User: The target is bacterial phosphoglycolate phosphatase.

Target sequence: MQTIPSIIAVDMDGTFLTDSKTFDTERFARILPRLQAQGIHFVVASGNTHAKLQDYMRGFENQGLTYIAENGAYLADDSGQLAVHPFLDEDVPRVIEIVQGLDQIGLLVCTTEGIYLPKDRCDQIVHMIRGYFEDTGQELPETLTLEDFAAFFFPGSVMVDSIEDFEGAPIKFPLLTPPKQTQQLSVYLREALPQTVTPMVSGFGAIDLVRTGVNKATGLKDLCERLNADPAGILAFGDGENDMEMLRYAGWGVAMSNAPEVVRNAADEVIGSNEEQAVLEYLEQLLDRLEASQ

Starting minibinder: SKEAAKKIYEKYKDELEETTPDDIGPFIFRVGIDVMQDPGFDPDDKNRLVNYLVDLFREQPKKSLDQVKNDFTNIFKSFM

Co-folded model of the target and the binder:
């Protein structure tokens, strides 16, 4: 079993968070200072944006948390950005060319500065949304504007004239696909994109284009280099296939019981579910043992 | 923003209970539009609440109807 880890890293959705996107904040408020007293650095890791992770962790500002955002493309702490892994400069125009050639596919770009929604792709986004509702037998209100649709699906995004008008370094291209076409499109994109760009099915009707080889372990590696820490001292928790690199990179990888078999088999240990708050339970038991031996 | 979140939740809670699996996605979307248009939210709370509703919308095909209804309620409770 583990001695004193130097870093604890937790995936958010399906791991640290319940399915309702909450966690026991009072319990964590008691745990975090105890981790810090042991010299343990706490890291949250996710495919979500840095801003969304900060929102999940509201109330814990300025308490030494580290955020691995965008599946490892963005590392930050209380001081701000620590590392970023953007697309190669030569890949960006190639990705745009390929995706703009696809019919009825929504396209955005996520950068270090924000999420950009091109006006020349808004009709594609509205068309995809209408198709989704038609597939379920529902009608959309006729009075909704294009801006209403965009604001719902991409809150906080910046609308720009074209996809090339973004600010900052691109780290992800979200694609909105008709749900029935997602798998076929993913196969096509894997063939068409440069080897340095990987399409990842990221949800219902969603494919994220990401930099190949960038994952949550990338963020942990960046952090270890900055802290001069050994990866053997990492205790990591996850539930998804996008956690497998992190679980393997860590000295001790823990899978949630709600994880698929392939993820559980990649871990050193399996614990309870996210709905049971099993991460917090594990951390309390770990701290109790460490404190009792001191 | 608490009063605005409570107002919208109360407006839709009875329909939520009657919503079917085929209707739950469009239901979540309609509520999200109502949130975006409500002047009672400050911009940060509005963006956060809409973001949570978008996540629920995208995830709902993978969840039971009862779980989606519970998640919807818990999302609003976090703002009320």
């Amino acid at each position: 079993m583990q001695t004193i880890p130097s870093i604890i890293a937790v995936d958010m959705d399906g791991t640290f968070l319940t399915d309702s996107k909450t966690f026991d904040t009072e319990r964590f408020a008691r745990i975090l200072p105890r981790l810090q007293a042991q010299g343990i650095h706490f890291v949250v890791a996710s495919g979500n944006t840095h801003a969304k992770l900060q929102d999940y962790m509201r109330g814990f500002e300025n308490q030494g948390l580290t955020y691995i955002a965008e599946n490892g493309a963005y590392l930050a702490d209380d001081s701000g950005q620590l590392a970023v892994h953007p697309f190669l400069d030569e890949d960006v125009p190639r990705v745009i060319e390929i995706v703009q050639g696809l019919d009825q596919i929504g396209l955005l770009v996520c950068t270090t500065e924000g999420i950009y929604l091109p006006k020349d792709r808004c009709d594609q986004i509205v068309h995809m949304i209408r198709g989704y509702f038609e597939d379920t037998g529902q009608e959309l209100p006729e009075t909704l504007t294009l801006e209403d649709f965009a604001a719902f699906f991409f809150p906080g995004s910046v609308m720009v004239d074209s996809i090339e008008d973004f600010e900052g370094a691109p780290i992800k291209f979200p694609l909105l696909t008709p749900p029935k076409q997602t798998q076929q499109l993913s196969v096509y994109l894997r063939e068409a994109l440069p080897q340095t760009v990987t399409p990842m099915v990221s949800g219902f009707g969603a494919i994220d284009l990401v930099r190949t080889g960038v994952n949550k372990a990338t963020g942990l590696k960046d952090l270890c280099e900055r802290l001069n820490a050994d990866p053997a001292g990492i205790l990591a928790f996850g539930d998804g296939e996008n956690d497998m690199e992190m679980l393997r990179y860590a000295g001790w990888g823990v899978a949630m019981s709600n994880a698929p078999e392939v993820v559980r088999n990649a871990a050193d240990e399996v614990i309870g579910s996210n709905e049971e708050q099993a991460v917090l339970e594990y951390l309390e038991q770990l701290l109790d043992r460490l404190e009792a031996s001191q | 923003s608490k009063e605005a979140a409570k107002k919208i939740y109360e407006k839709y809670k009875d329909e939520l209970e009657e919503t079917t699996p085929d209707d739950i996605g469009p239901f979540i979307f309609r509520v999200g539009i109502d949130v975006m248009q409500d002047p009672g939210f400050d911009p940060d709370d509005k963006n956060r609440l809409v973001n949570y509703l978008v996540d629920l919308f995208r995830e709902q095909p993978k969840k039971s109807l009862d779980q989606v209804k519970n998640d919807f309620t818990n999302i609003f409770k976090s703002f009320m």

All structures and all effects of sequence changes here are computed, not measured. What does R58Y do?

Advisor: Binder Arg58, in helix 3, only grazes target Phe153, Phe154, Leu176 and Phe204. The swap is expected to enhance affinity greatly, and this candidate becomes the reference, the design that further swaps build on and are compared with. Tyr58 hydrogen bonds to the backbone of target Phe153, and its own backbone bonds to that of Phe204. An aromatic ring probably suits these nonpolar surroundings better than a charge.

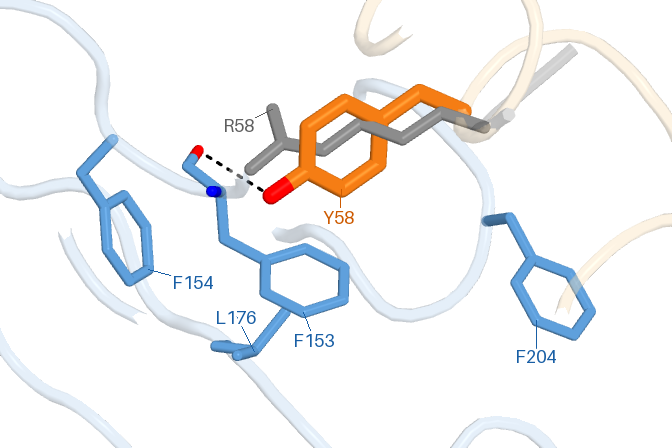
R58Y near target Phe153, Phe154, Leu176 and Phe204, with the old side chain gray, the new one orange and target residues blue. Only one of the repeated predictions is pictured each time, with dashes for its possible hydrogen bonds; a bond that most other predictions lack is treated as absent in the text.

User: What about V54S?

Advisor: Binder Val54, a turn earlier, rests against target Phe152, Phe153 and Pro155. Computed binding goes up sharply, so V54S joins R58Y in the reference. Ser54 stays against target Phe152 and hydrogen bonds to its backbone, suggesting that a small hydroxyl can satisfy a polar group among the rings.

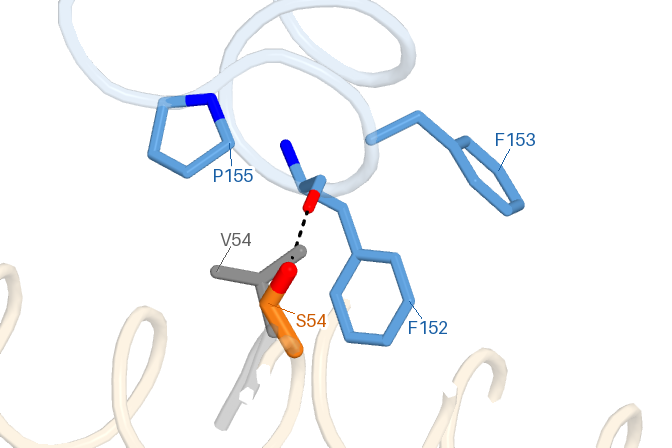
V54S beside target Phe152, Phe153 and Pro155.

User: And D22E?

Advisor: Binder Asp22, in helix 2, skims target Tyr132 and Thr136. The swap is predicted to be neutral and is not kept. Glu22 hardly reaches Thr136, so the extra length seems to add little.

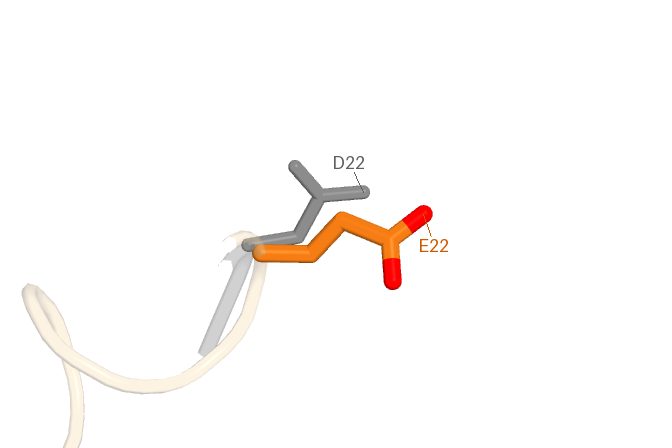
D22E, with no target residue close enough to show.

User: How does I28R/L53F/P61I fare?

Advisor: Binder Ile28 in helix 2 lies against target Phe152. In helix 3, Leu53 brushes that same ring and Pro61 meets target Phe204. Together the swaps are predicted to destabilize the complex severely and are dropped. The candidate cannot be placed reliably on the target, so contacts cannot explain the loss.

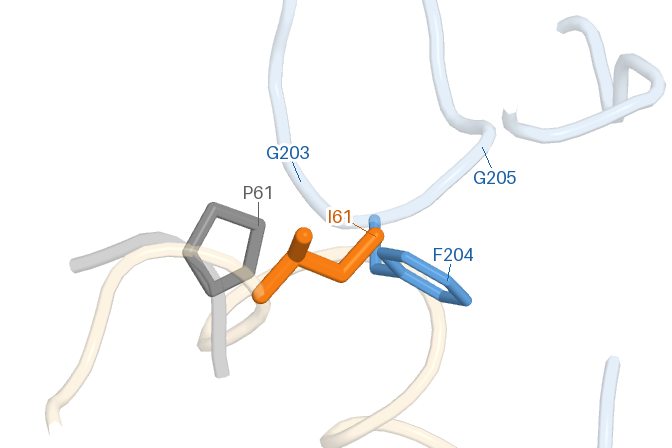
P61I, overlaid on the reference pose, near target Gly203, Phe204 and Gly205.

User: What happens with I28G/Y52Q/Q60F?

Advisor: Binder Ile28, Tyr52 and Gln60 contact target Phe152, Lys21 and Phe204, respectively. Computed binding goes down steeply, and the reference stands. All these contacts fade, and binder Phe57 loses target Tyr132 and Phe152. Lost packing and a helix loosened by glycine are plausible causes, but no single swap can be blamed.

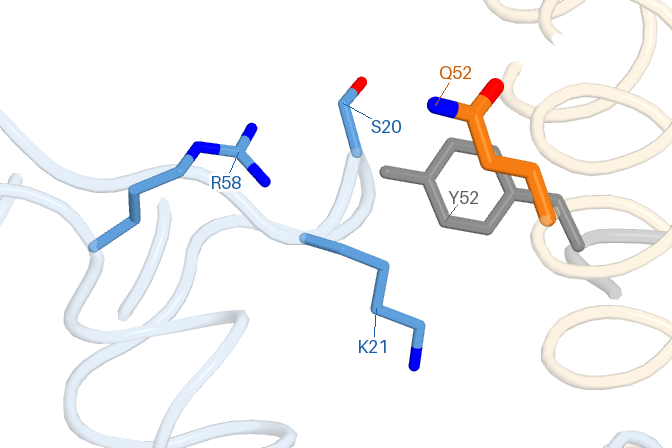
Y52Q with target Ser20, Lys21 and Arg58.

User: And D22P/F57M/D71E?

Advisor: Binder Asp22 lightly touches target Tyr132 and Thr136, Phe57 in helix 3 nestles among target Tyr132, Phe152, Phe153 and Phe204, and Asp71 in helix 4 abuts the like-charged target Asp19. The combination is predicted to be strongly deleterious and is set aside. The Pro22 backbone hydrogen bonds to Tyr132, but Met57 loses that ring, and Glu71 still faces a negative charge. Reduced aromatic packing may contribute, though the swaps are not separated here.

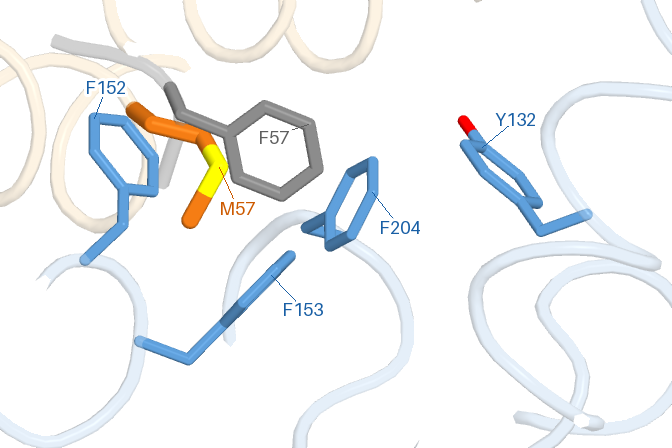
F57M among target Tyr132, Phe152, Phe153 and Phe204.

User: What does D23K do?

Advisor: Binder Asp23, in helix 2, sits just within reach of target Thr136 and Gln138. Computed binding is essentially unchanged, so aspartate stays. Lys23 is equally peripheral, which may be why reversing the charge matters little.

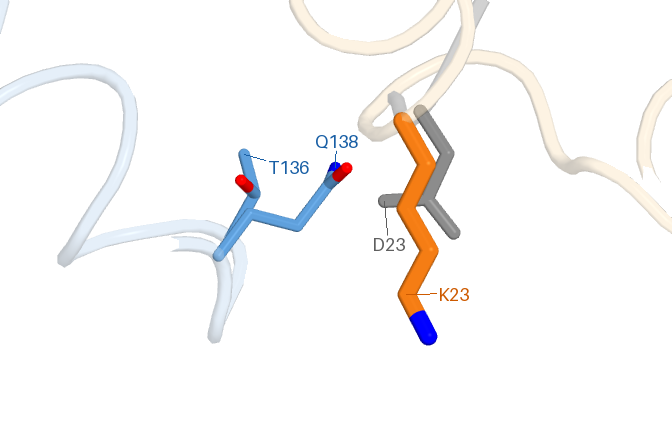
D23K near target Thr136 and Gln138.

User: How about D71I?

Advisor: Binder Asp71 lies against target Asp19, acid beside acid. The swap is expected to leave affinity about the same and is not adopted. Ile71 keeps the contact without the charge, so that repulsion apparently costs little.

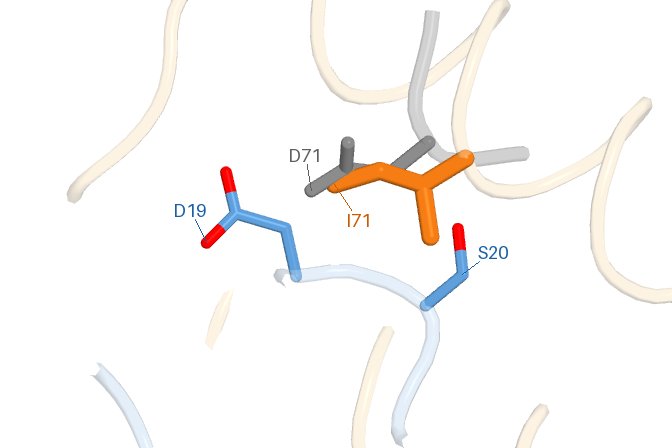
D71I beside target Asp19 and Ser20.

User: And F57M alone?

Advisor: Binder Phe57 touches target Tyr132, Phe152, Phe153 and Phe204. Methionine is expected to reduce affinity, so the reference holds. Met57 retains only Phe152 and Phe153, and binder Ile28 comes off target Phe152. A flexible chain probably cannot span this aromatic cluster as a broad ring does.

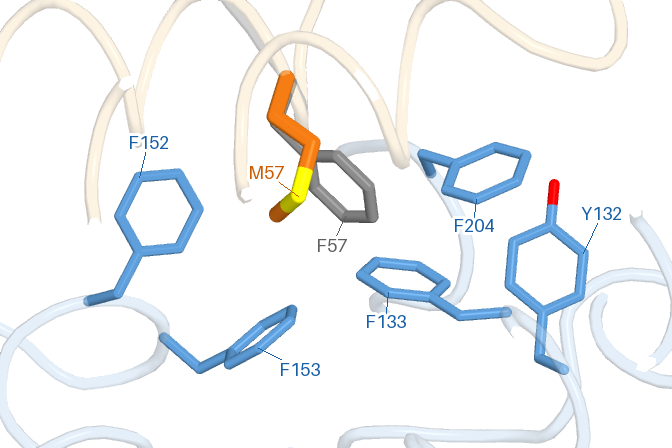
F57M with target Tyr132, Phe133, Phe152, Phe153 and Phe204.

User: What about M36I/N51S/D71I?

Advisor: Binder Met36 in helix 2 contacts target Asp148, Asn51 in helix 3 grazes target Pro155, and Asp71 adjoins target Asp19. The set is predicted to stabilize the complex, and all three swaps enter the reference. Ile36 reaches target Ala151 and Phe152 as well as Asp148, Ser51 makes only glancing contacts, and Ile71 stays on Asp19. Nearby, binder Gln37 gains a hydrogen bond to the backbone of target Thr143. Snugger packing along helix 2 is a plausible reason, but only D71I has a prediction of its own, a neutral one, so the credit belongs to the set.

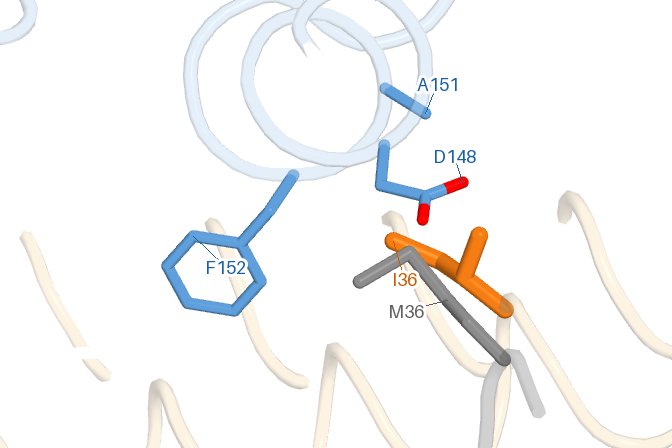
M36I against target Asp148, Ala151 and Phe152.

User: What does F57R do?

Advisor: Binder Phe57 still occupies the cluster of target Tyr132, Phe152, Phe153 and Phe204. Computed binding goes down a long way, and phenylalanine is retained. Arg57 hydrogen bonds to the target backbone but packs only against Phe153, while binder Tyr58 loses its bond to that residue. The new polar contacts seemingly cannot repay lost ring packing and a charge in a nonpolar site.

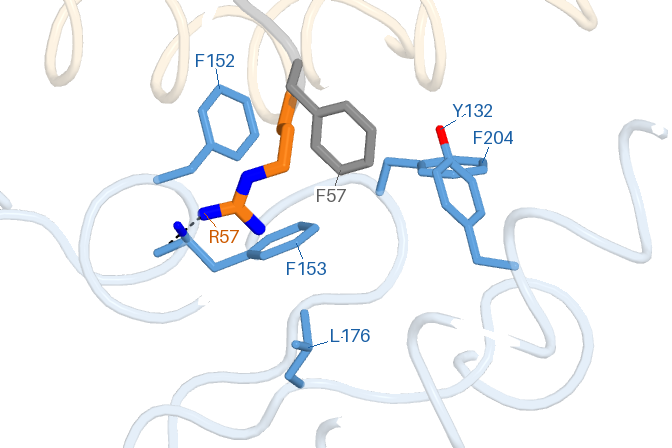
F57R amid target Tyr132, Phe152, Phe153, Leu176 and Phe204.

User: And I28V/Y52Q/S54M?

Advisor: Binder Ile28 meets target Phe152, Tyr52 leans on target Lys21, and Ser54 bonds to the Phe152 backbone while touching target Pro155. This candidate is predicted to be deleterious and goes no further. Val28 and Gln52 keep only faint contact. Met54 lies against Phe152 and Pro155 without the hydrogen bond, which may account for part of the loss.

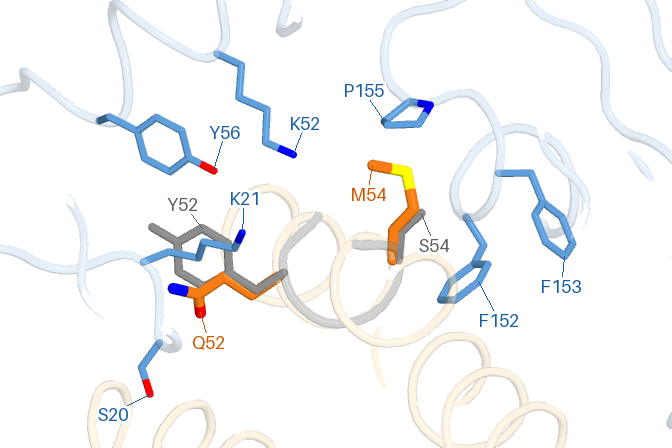
S54M and Y52Q, with target residues including Lys21, Phe152 and Pro155.

User: What about I28V by itself?

Advisor: Binder Ile28 rests on target Phe152. Shortening it is predicted to be neutral, and the reference is unchanged. Val28 scarcely reaches the ring, so that contact looks dispensable. The previous loss therefore more likely involves Y52Q, S54M or the combination.

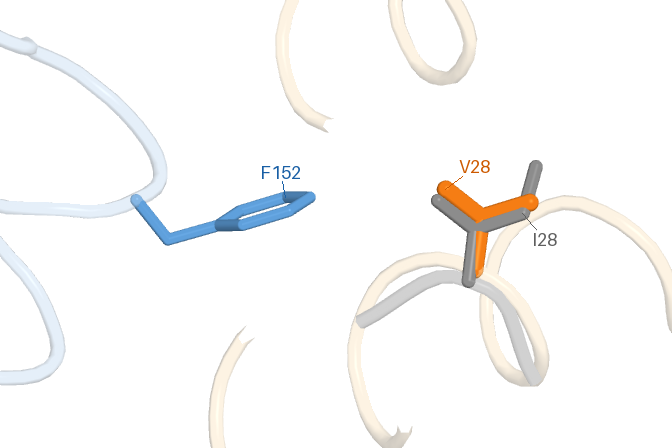
I28V next to target Phe152.

User: How does E59W fare?

Advisor: Binder Glu59, in helix 3, forms a salt bridge with target Lys21 but sits near the negative target Asp13. Computed binding holds about level, and glutamate stays. Trp59 lies against both, and binder Asp55 now pairs with Lys21 while approaching Asp13. Gains and losses may simply cancel.

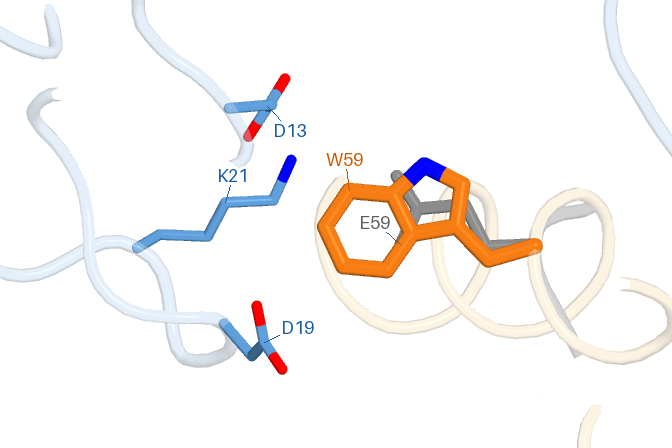
E59W near target Asp13, Asp19 and Lys21.

User: And S54D?

Advisor: Binder Ser54 hydrogen bonds to the backbone of target Phe152 and touches Pro155. Aspartate is predicted to destabilize the complex greatly and is rejected. Asp54 keeps the Pro155 contact but loses the bond, and binder Tyr58 no longer packs against target Phe153. A charged carboxylate cannot donate a hydrogen bond as serine does, and is probably costly to bury here.

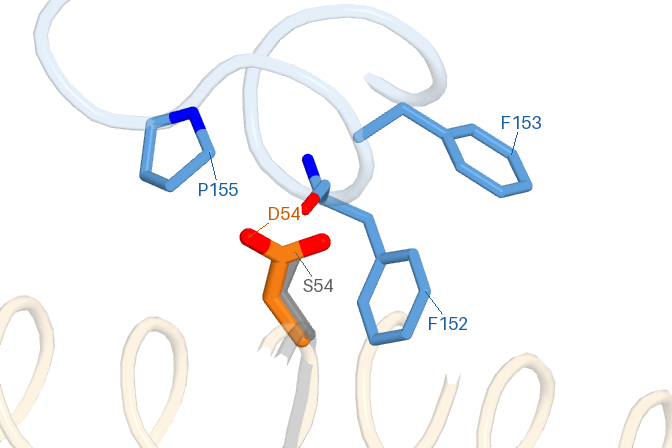
S54D beside target Phe152, Phe153 and Pro155.

User: What happens with R48H?

Advisor: Binder Arg48, in helix 3, makes a salt bridge with target Asp55 while lying against the like-charged target Arg58. Expected affinity hardly moves, so the swap is not kept. His48 touches both and hydrogen bonds to the aspartate, perhaps trading weaker attraction for less repulsion.

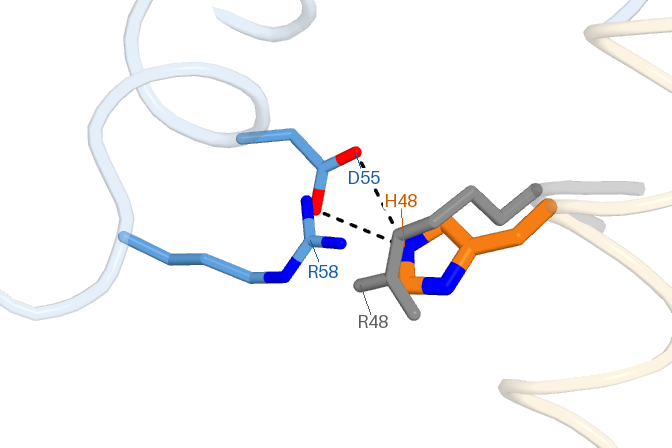
R48H with target Asp55 and Arg58.

User: What about Y58S?

Advisor: Binder Tyr58 bonds to the backbones of target Phe153 and Phe204 and packs against Phe153 and Ala206. Serine is expected to reduce affinity, so tyrosine remains. Ser58 keeps only the backbone-to-backbone bond with Phe204, which suggests that the tyrosine side chain contributes something beyond removing the original arginine.

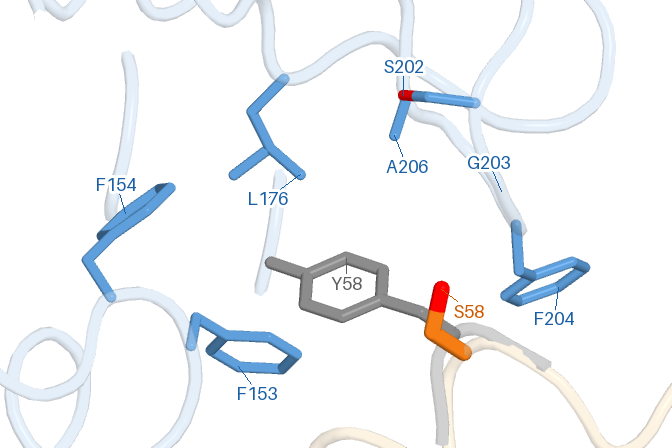
Y58S, with target residues including Phe153, Phe204 and Ala206.

User: Which design comes out best, and what does this target want from a binder?

Advisor: The best is the reference carrying M36I/N51S/V54S/R58Y/D71I, whose computed binding is far above that of the start.

Its sequence: SKEAAKKIYEKYKDELEETTPDDIGPFIFRVGIDVIQDPGFDPDDKNRLVSYLSDLFYEQPKKSLDQVKNIFTNIFKSFM

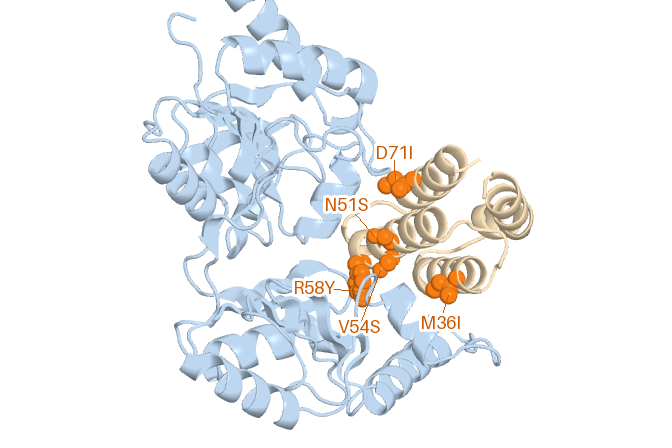
The whole complex, with the target pale blue, the binder pale orange and side chains that differ from the start as orange spheres.

The predictions favor a binder that covers the aromatic patch of target Tyr132, Phe152, Phe153 and Phe204 while hydrogen bonding to the backbone there. On binder helix 3, that means a small hydrogen bond donor at 54, a phenyl ring at 57 and a tyrosine at 58. Helix 2 adds nonpolar contacts through Pro26, Phe29, Ile33 and Ile36, although the first three are never varied and Ile36 is favored only as part of a set with Ser51 and Ile71.

Single swaps at binder positions 22, 23, 48, 59 and 71, and valine at 28, are predicted to matter little. The predictions disfavor valine or aspartate at 54, methionine or arginine at 57, and arginine or serine at 58. They also argue against the combinations containing glycine or arginine at 28 or glutamine at 52, although the individual effects of those swaps remain unresolved.